The site on this DUF2795 domain-containing protein from Streptomyces posed a mixed chemical problem. Its helices and loops presented aromatic and aliphatic side chains, charges of both signs and exposed backbone, so a binder had to cover nonpolar surface without leaving buried polar groups unpaired.

Target sequence: MEAVEIVRVLSGFAQWPARPHVLAQWAKDAGADDLLVGVLRSLPDRAYADVDDVRTTLANLAALDPDRP

Starting antibody Fv: VH: EVTLKESGPALVKPTQTLTLTCTFSGFSLSTSGTSVGWIRQPPGKALEWLANINSEDIKLYNPSLKNRLTISKDTSKNQVVLTMTNMDPVDTATYYCARFGYPGIDVWGQGTMVTVSS VL: DIQMTQSPSSLSASVGDRVTITCLASEDIGYALAWYQQKPGKAPKLLIYAADFLQSGVPSRFSGSGSGTDYTLTISSLQPEDFATYYCQQDVRRPLTFGGGTKVEIK

Predicted structure:
Amino acid sequence: MEAVEIVRVLSGFAQWPARPHVLAQWAKDAGADDLLVGVLRSLPDRAYADVDDVRTTLANLAALDPDRP
Amino acid sequence: EVTLKESGPALVKPTQTLTLTCTFSGFSLSTSGTSVGWIRQPPGKALEWLANINSEDIKLYNPSLKNRLTISKDTSKNQVVLTMTNMDPVDTATYYCARFGYPGIDVWGQGTMVTVSS
Amino acid sequence: DIQMTQSPSSLSASVGDRVTITCLASEDIGYALAWYQQKPGKAPKLLIYAADFLQSGVPSRFSGSGSGTDYTLTISSLQPEDFATYYCQQDVRRPLTFGGGTKVEIK
């Protein structure tokens, strides 16, 4: 659910490379809910090359904390 | 009005280094998140992405052209520069600079045709 | 790398025809698909982003659809200014890749 929604929200974003605060602001401006915006804002603070880089990073974080939704 | 314009040589000999300059107006690379990149198109063929640079000087390159490309910027001049080494006739193409924005690659320059030939 | 395969490579059509162009990705690209129009001697122009959103200023006769690996651009009633080459592009993973193009010509 969350991963599918993140991909959908970011699918029109082309301003790569991008840091978490840029991605979160984009998602907020695109109408994403506060949970999704918060997830993007809490990504490790580095530049991301594309949607797949974000998705992979989130998947790895979820593997370290399996209670995370 | 947002515009981008490519400049550089129309003819390059094999093995020479190509330097292309993108001069743009209506936006600034000092604006957080702004990204400008290069795409080329050989005559009658598909578009190929080359490189991006953003406001923080973070760069992305097409890995198939690794070690041949360098992208840089001069924010005060509103310019982005692409250097491509060891040119070959297969690199003959129209080279575009473009804003990688929201949404999509939203503003393109007119393109500059570069021919690589003896 | 993600390969983008367009079909057909060319087609002939008359003004008023409904035109459908297909783009297949070699793996799931999750709606991160754009469509561009290119006229001879001109730069590409963005038409559709995120698979089905219409870029500002693009006529409503253009529409996009699809998901996963299969995407479609539709022109509901072809106009004289629509004779051009159309490209799809995925933006899910670098390197960004484009389809081979579909040339739409006058019948």

Residues are numbered sequentially along each chain, not by an antibody numbering scheme. All structures and outcomes were computed, and none was confirmed by experiment. Each round made one change to the parent, the best design up to that point.

## Round 1: light-chain V92F

Light-chain Val92, in CDR-L3, rested against target Val51 and formed backbone hydrogen bonds with target Val51 and Asp52. Introducing V92F was predicted to raise binding, and the variant became the parent. Phenylalanine kept those bonds and extended the packing to target Val7 and Asp52. Fuller coverage of this partly nonpolar patch probably outweighed the loss of a backbone hydrogen bond between heavy-chain Gly101 and target Ala14.

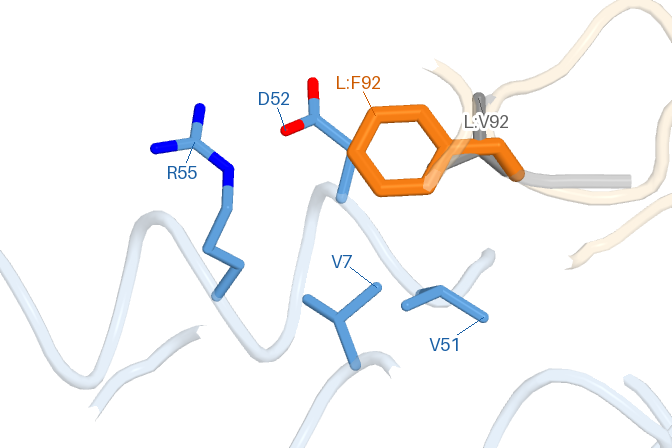
Light-chain V92F is shown with the old side chain in gray, the new one in orange, and target Val7, Val51, Asp52 and Arg55 in blue. In every panel, a dashed line is a polar contact in that particular model; the text counts only contacts that most of the models share.

## Round 2: heavy-chain G104I

In CDR-H3, heavy-chain Gly104 shared a backbone hydrogen bond with target Gly12. G104I amounted to a large downgrade in predicted binding, and the parent was kept. The variant could not be placed reliably on the target. A branched side chain may have prevented the close approach of the two backbones.

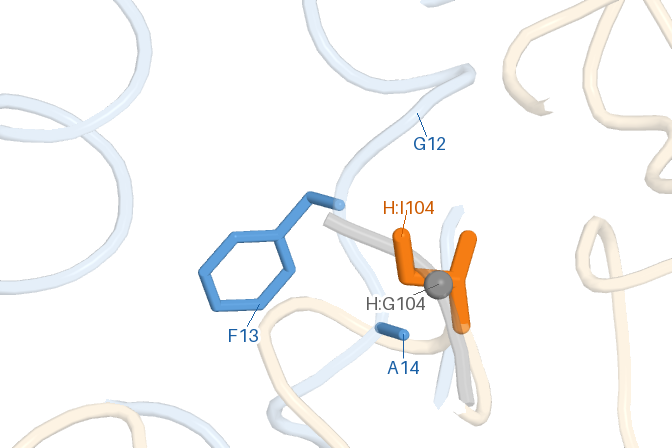
Heavy-chain G104I is overlaid on the parent's pose beside target Gly12, Phe13 and Ala14.

## Round 3: heavy-chain G101S

Heavy-chain Gly101, also in CDR-H3, only grazed target Ala14 and Gln15 in the parent. Incorporating G101S sharply reduced predicted affinity, and the change was dropped. No dependable complex emerged. The faint original contacts did not explain the loss, although the loop may have needed glycine's small size or conformational freedom.

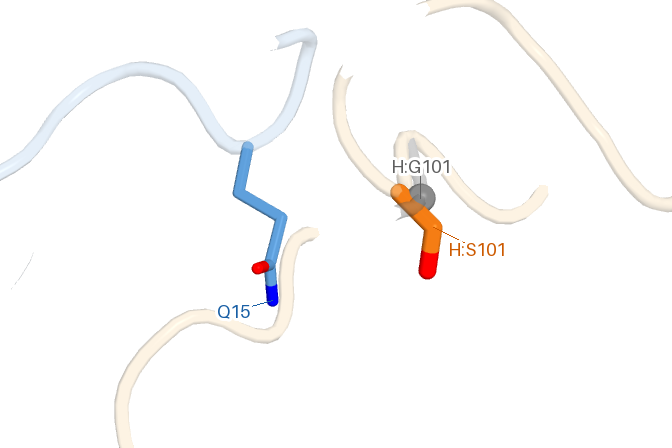
Heavy-chain G101S is superimposed on the parent's pose near target Gln15.

## Round 4: light-chain Y49N

Light-chain Tyr49, a framework residue, made marginal contact with target Gly12. Given Y49N, the binder was expected to bind far worse, so tyrosine stayed. Asparagine did form a hydrogen bond to the backbone of target Gly12. That bond apparently could not replace the large ring, which may have supported the neighboring binder loops.

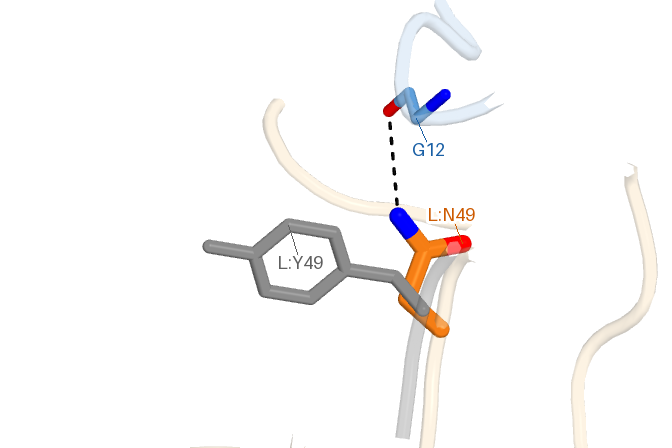
Light-chain Y49N is shown beside target Gly12.

## Round 5: light-chain Y49H

The same light-chain Tyr49, at the edge of contact with target Gly12, was next changed to histidine. Benchmarked against the parent, the Y49H variant ranked lower for predicted binding and was set aside. Histidine touched target Gly12 just as lightly, so contacts did not explain the decline. Its ring may have partly filled tyrosine's role, consistent with a milder loss than asparagine caused.

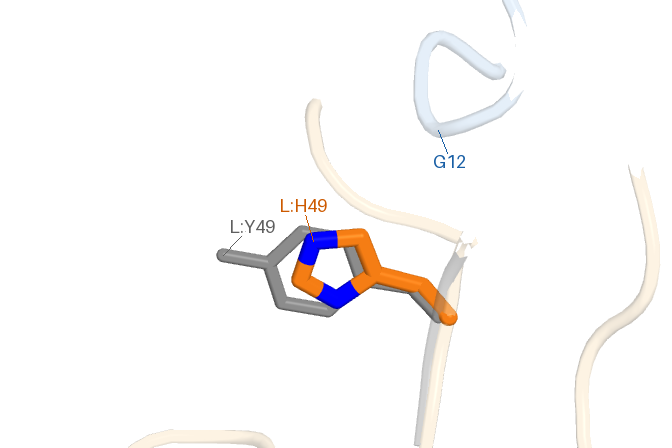
Light-chain Y49H is drawn with target Gly12.

## Round 6: heavy-chain E56A

Heavy-chain Glu56, in CDR-H2, lay against target Arg19 and formed a salt bridge with it. Introducing E56A was predicted to lower binding severely, and the parent stood. The variant's placement was uncertain. Removing the carboxylate presumably left target Arg19 without an acidic partner on this loop.

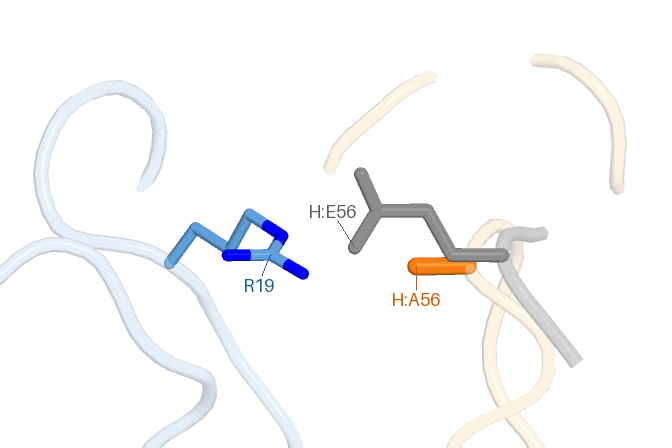
Heavy-chain E56A is overlaid on the parent's pose next to target Arg19.

## Round 7: heavy-chain L60N

Further along CDR-H2, heavy-chain Leu60 nestled against target Trp16, Pro17 and Ala49. L60N represented a major downgrade in modelled binding and was not kept. No trustworthy binding arrangement was found. Asparagine is close to leucine in size, so its polar amide was probably a poor match for this hydrophobic patch.

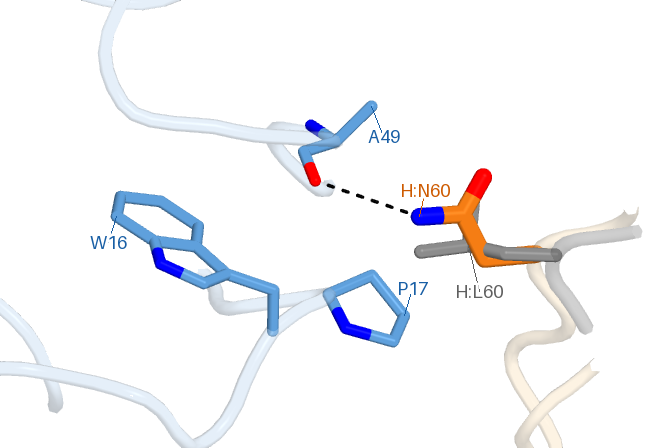
Heavy-chain L60N is shown with target Trp16, Pro17 and Ala49.

## Round 8: heavy-chain F100I

Heavy-chain Phe100, in CDR-H3, brushed target Ala14 and Gln15. Incorporating F100I greatly reduced computed affinity, so phenylalanine was retained. The variant had no well-defined position on the target. Such light contacts could not account for the effect, and the ring may instead have braced the loop from within the antibody.

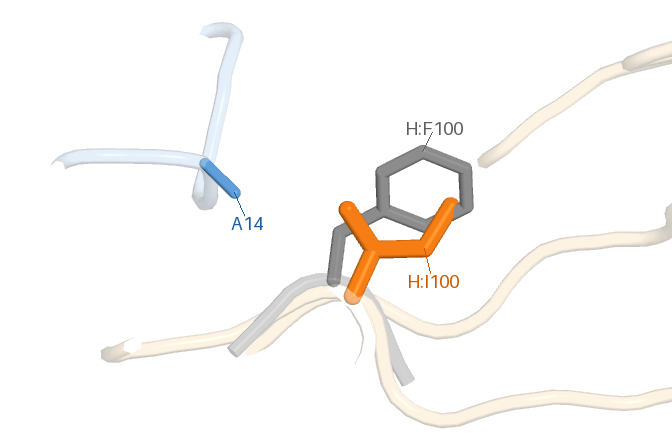
Heavy-chain F100I appears beside target Ala14.

## Round 9: light-chain R93Q

In the parent, light-chain Arg93 of CDR-L3 lay along target Asp50 and Asp52, forming a salt bridge with the latter. With R93Q, the binder was expected to bind much more weakly, and the change was discarded. The complex could not be modelled with confidence. Glutamine can donate hydrogen bonds but lacks the positive charge that probably suited this acidic patch.

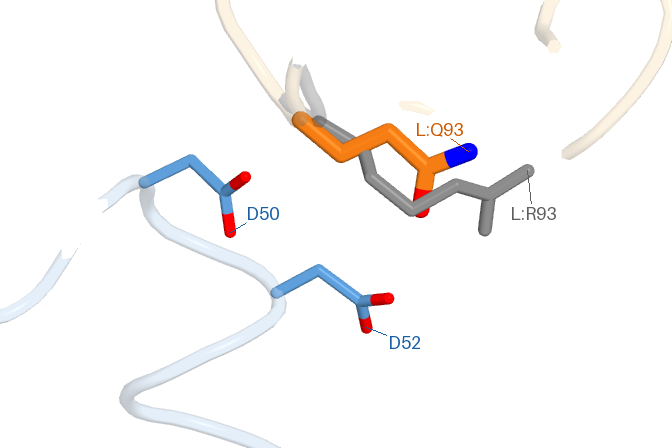
Light-chain R93Q is superimposed on the parent's pose with target Asp50 and Asp52.

## Round 10: light-chain R93T

Threonine was then placed at light-chain position 93, where arginine met target Asp50 and Asp52. Compared with the parent, the R93T variant ranked far lower for predicted binding and was not carried forward. Its contacts could not be assigned reliably. A short, branched, neutral side chain likely offered neither the reach nor the charge to engage the aspartates.

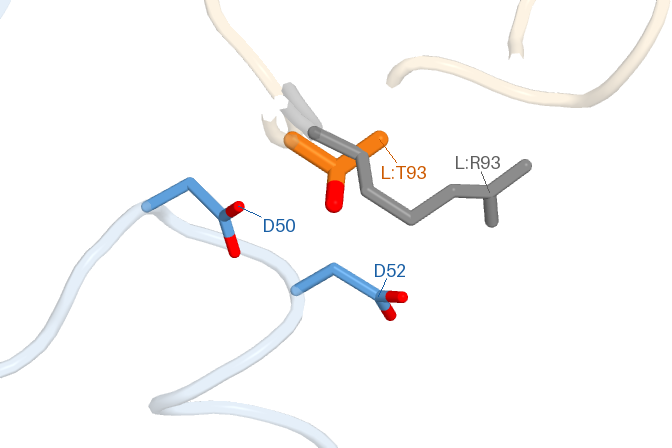
Light-chain R93T is overlaid on the parent's pose near target Asp50 and Asp52.

## Round 11: heavy-chain Y102W

Heavy-chain Tyr102, in CDR-H3, leaned on target Trp26. Introducing Y102W was predicted to leave binding about the same, and the parent was retained. Tryptophan contacted target Phe13 as well as Trp26, while target Ala14 regained packing with heavy-chain Phe100 and its backbone hydrogen bond with heavy-chain Gly101. These additions brought no clear benefit, suggesting that bulk here carried an offsetting cost.

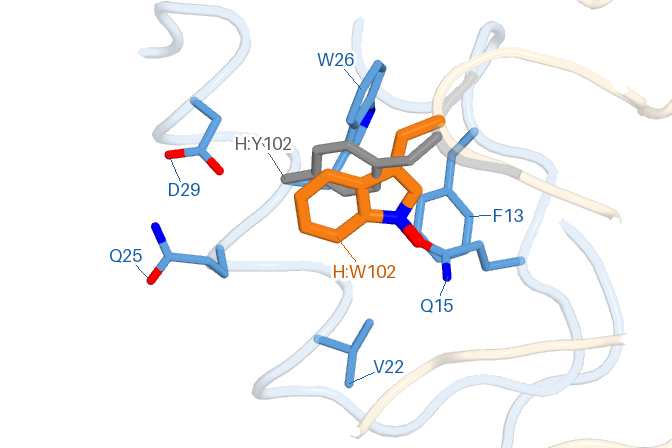
Heavy-chain Y102W is shown among target Phe13, Gln15, Val22, Gln25, Trp26 and Asp29.

## Round 12: light-chain R93N

Light-chain Arg93, which contacted target Asp50 and paired with target Asp52, was changed to asparagine. R93N was a steep downgrade in predicted binding, and arginine stayed. No convincing placement resulted. As with glutamine and threonine, polarity alone seemed unable to substitute for a long, charged side chain.

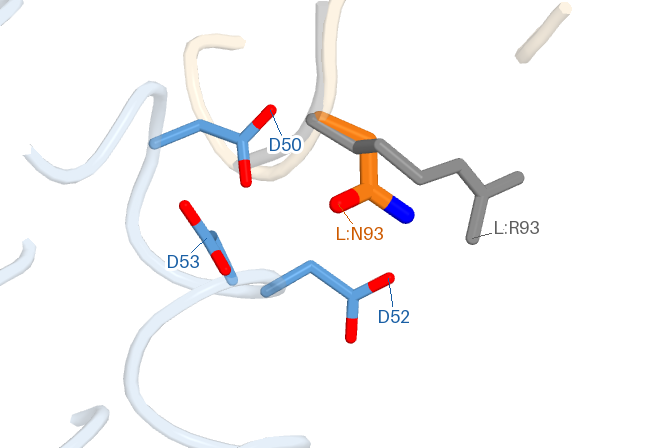
Light-chain R93N is laid over the parent's pose beside target Asp50, Asp52 and Asp53.

## Round 13: light-chain A50L

Light-chain Ala50, in CDR-L2, sat against Ser11 on a target helix. Incorporating A50L cut modelled affinity heavily, and the change was dropped. The variant's binding geometry was unresolved. A space that accommodated a methyl group was probably too tight for leucine.

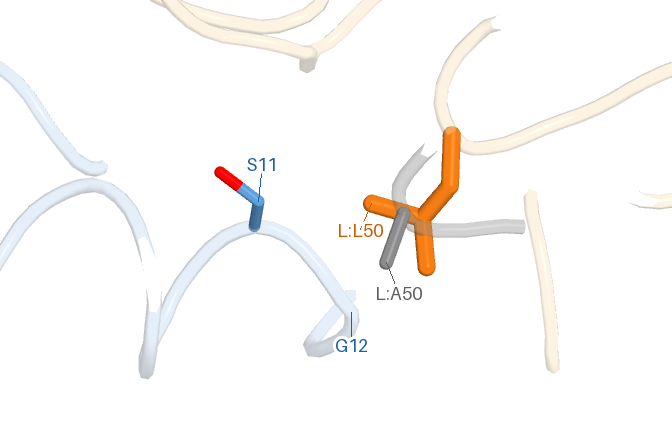
Light-chain A50L is drawn with target Ser11 and Gly12.

## Round 14: heavy-chain G33L

Heavy-chain Gly33, in CDR-H1, hydrogen-bonded through its backbone to target Gln15. Given G33L, the binder was expected to bind far worse, so glycine remained. The prediction gave no reliable complex. Leucine may have crowded the target surface or distorted the turn that presented the backbone to it.

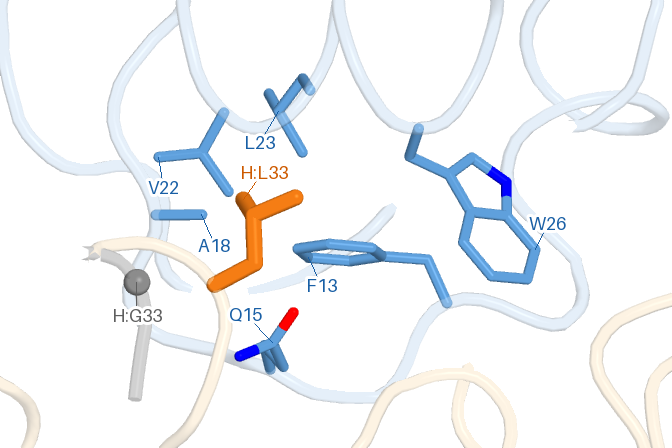
Heavy-chain G33L is overlaid on the parent's pose among target Phe13, Gln15, Ala18, Val22, Leu23 and Trp26.

## Round 15: heavy-chain Y102A

Heavy-chain Tyr102, whose ring met target Trp26, was changed to alanine. Benchmarked against the parent, the Y102A variant ranked higher for predicted binding and became the new parent. Alanine contacted target Phe13 and Trp26, and heavy-chain Gly101 gained backbone hydrogen bonds with target Ala14 and Gln15, although light-chain Arg94 lost its packing against target Asp50. The smaller side chain probably let CDR-H3 settle against the target backbone without the cost of accommodating a ring.

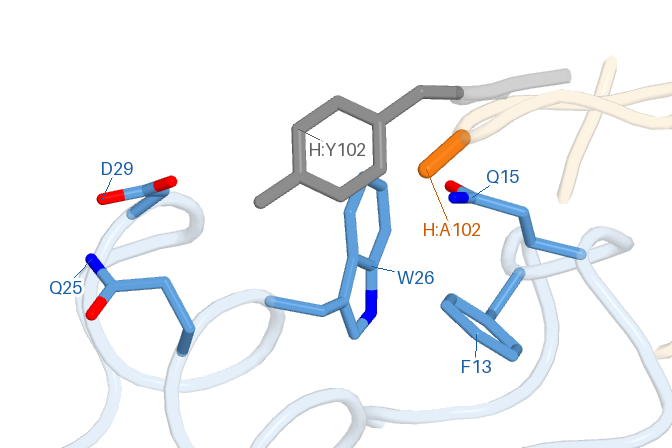
Heavy-chain Y102A is shown with target Phe13, Gln15, Gln25, Trp26 and Asp29.

## Round 16: light-chain R93Q

In the new parent, light-chain Arg93 still lay against target Asp52 and formed a salt bridge with it. Introducing R93Q on this background was predicted to lower binding greatly, and the change was rejected. Glutamine made no consistent contact with the target. The gain in CDR-H3 had apparently not made the charge pair dispensable.

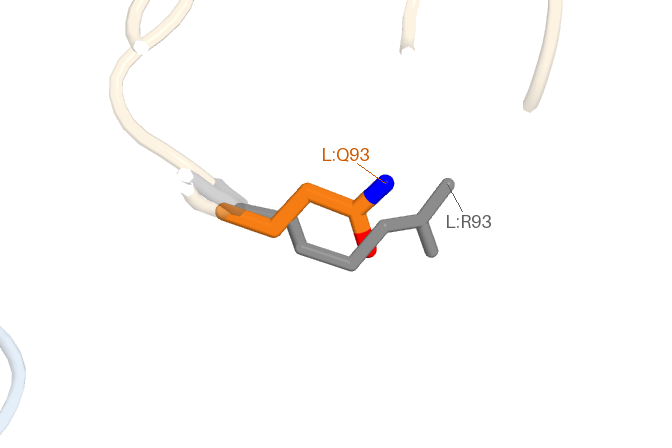
Light-chain R93Q is shown with the parent laid onto the variant's pose, where no target residue was close enough to draw.

## Round 17: light-chain D91P

Light-chain Asp91, in CDR-L3, abutted target Ala14. D91P was roughly neutral for predicted binding and was not adopted. Proline skimmed target Ser11, Phe13, Trp16, Asp50 and Val51, and heavy-chain Asn52 gained a hydrogen bond to the backbone of target Trp16. These interactions may have balanced the lost contact, and the negative charge appeared unnecessary here.

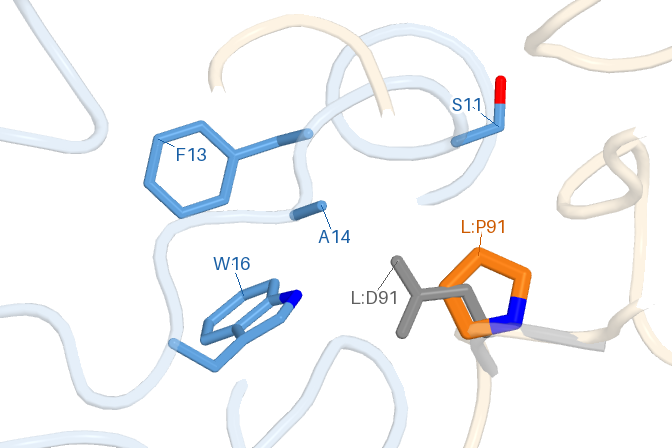
Light-chain D91P is drawn among target Ser11, Phe13, Ala14 and Trp16.

## Round 18: heavy-chain I58D

Heavy-chain Ile58, in CDR-H2, rested on target Pro17 and Ala47. Incorporating I58D boosted predicted affinity, and the change was kept. Aspartate preserved both contacts and took over the salt bridge to target Arg19 from heavy-chain Glu56, while light-chain Arg94 regained its packing against target Asp50. Position 58 may have offered a better approach to the arginine, or a second acid may have strengthened the local attraction.

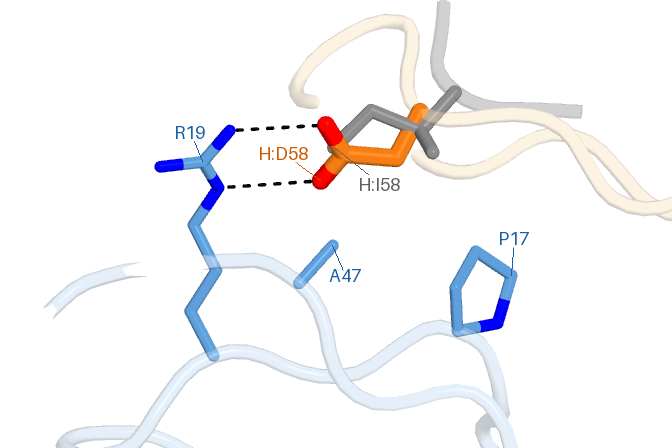
Heavy-chain I58D is shown with target Pro17, Arg19 and Ala47.

## The best design and the target's preferences

The best design combined light-chain V92F with heavy-chain I58D+Y102A. It ranked far above the start for predicted binding, and its interface was modelled with confidence.

Final sequence: VH: EVTLKESGPALVKPTQTLTLTCTFSGFSLSTSGTSVGWIRQPPGKALEWLANINSEDDKLYNPSLKNRLTISKDTSKNQVVLTMTNMDPVDTATYYCARFGAPGIDVWGQGTMVTVSS VL: DIQMTQSPSSLSASVGDRVTITCLASEDIGYALAWYQQKPGKAPKLLIYAADFLQSGVPSRFSGSGSGTDYTLTISSLQPEDFATYYCQQDFRRPLTFGGGTKVEIK

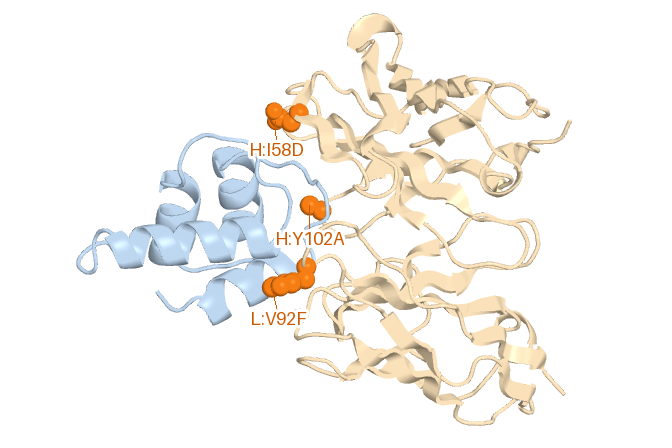
The whole final complex is shown with the target in pale blue, the binder in pale orange and the side chains that differ from the start as orange spheres.

The predictions favored a binder that followed the target backbone closely from Gly12 to Pro17. Heavy-chain Gly33, Gly101 and Gly104 hydrogen-bonded to this stretch through their own backbones, supported by heavy-chain Ser35 and Asn54, which were not varied. Small side chains suited this region: glycine at those three positions, and alanine at heavy-chain 102 and light-chain 50. Larger hydrophobic residues were favored on the flanking patches, with light-chain Phe92 over target Val7 and Val51, and heavy-chain Leu60 over target Trp16, Pro17 and Ala49.

The predictions also favored complementary charges, with heavy-chain Glu56 and Asp58 near target Arg19, and light-chain Arg93 against target Asp50 and Asp52. They argued against neutralizing these pairs, enlarging the interface glycines or light-chain Ala50, and putting a polar residue at heavy-chain 60. Light contact did not make a residue expendable, since every replacement tried for the aromatic light-chain Tyr49 or heavy-chain Phe100 lowered predicted binding.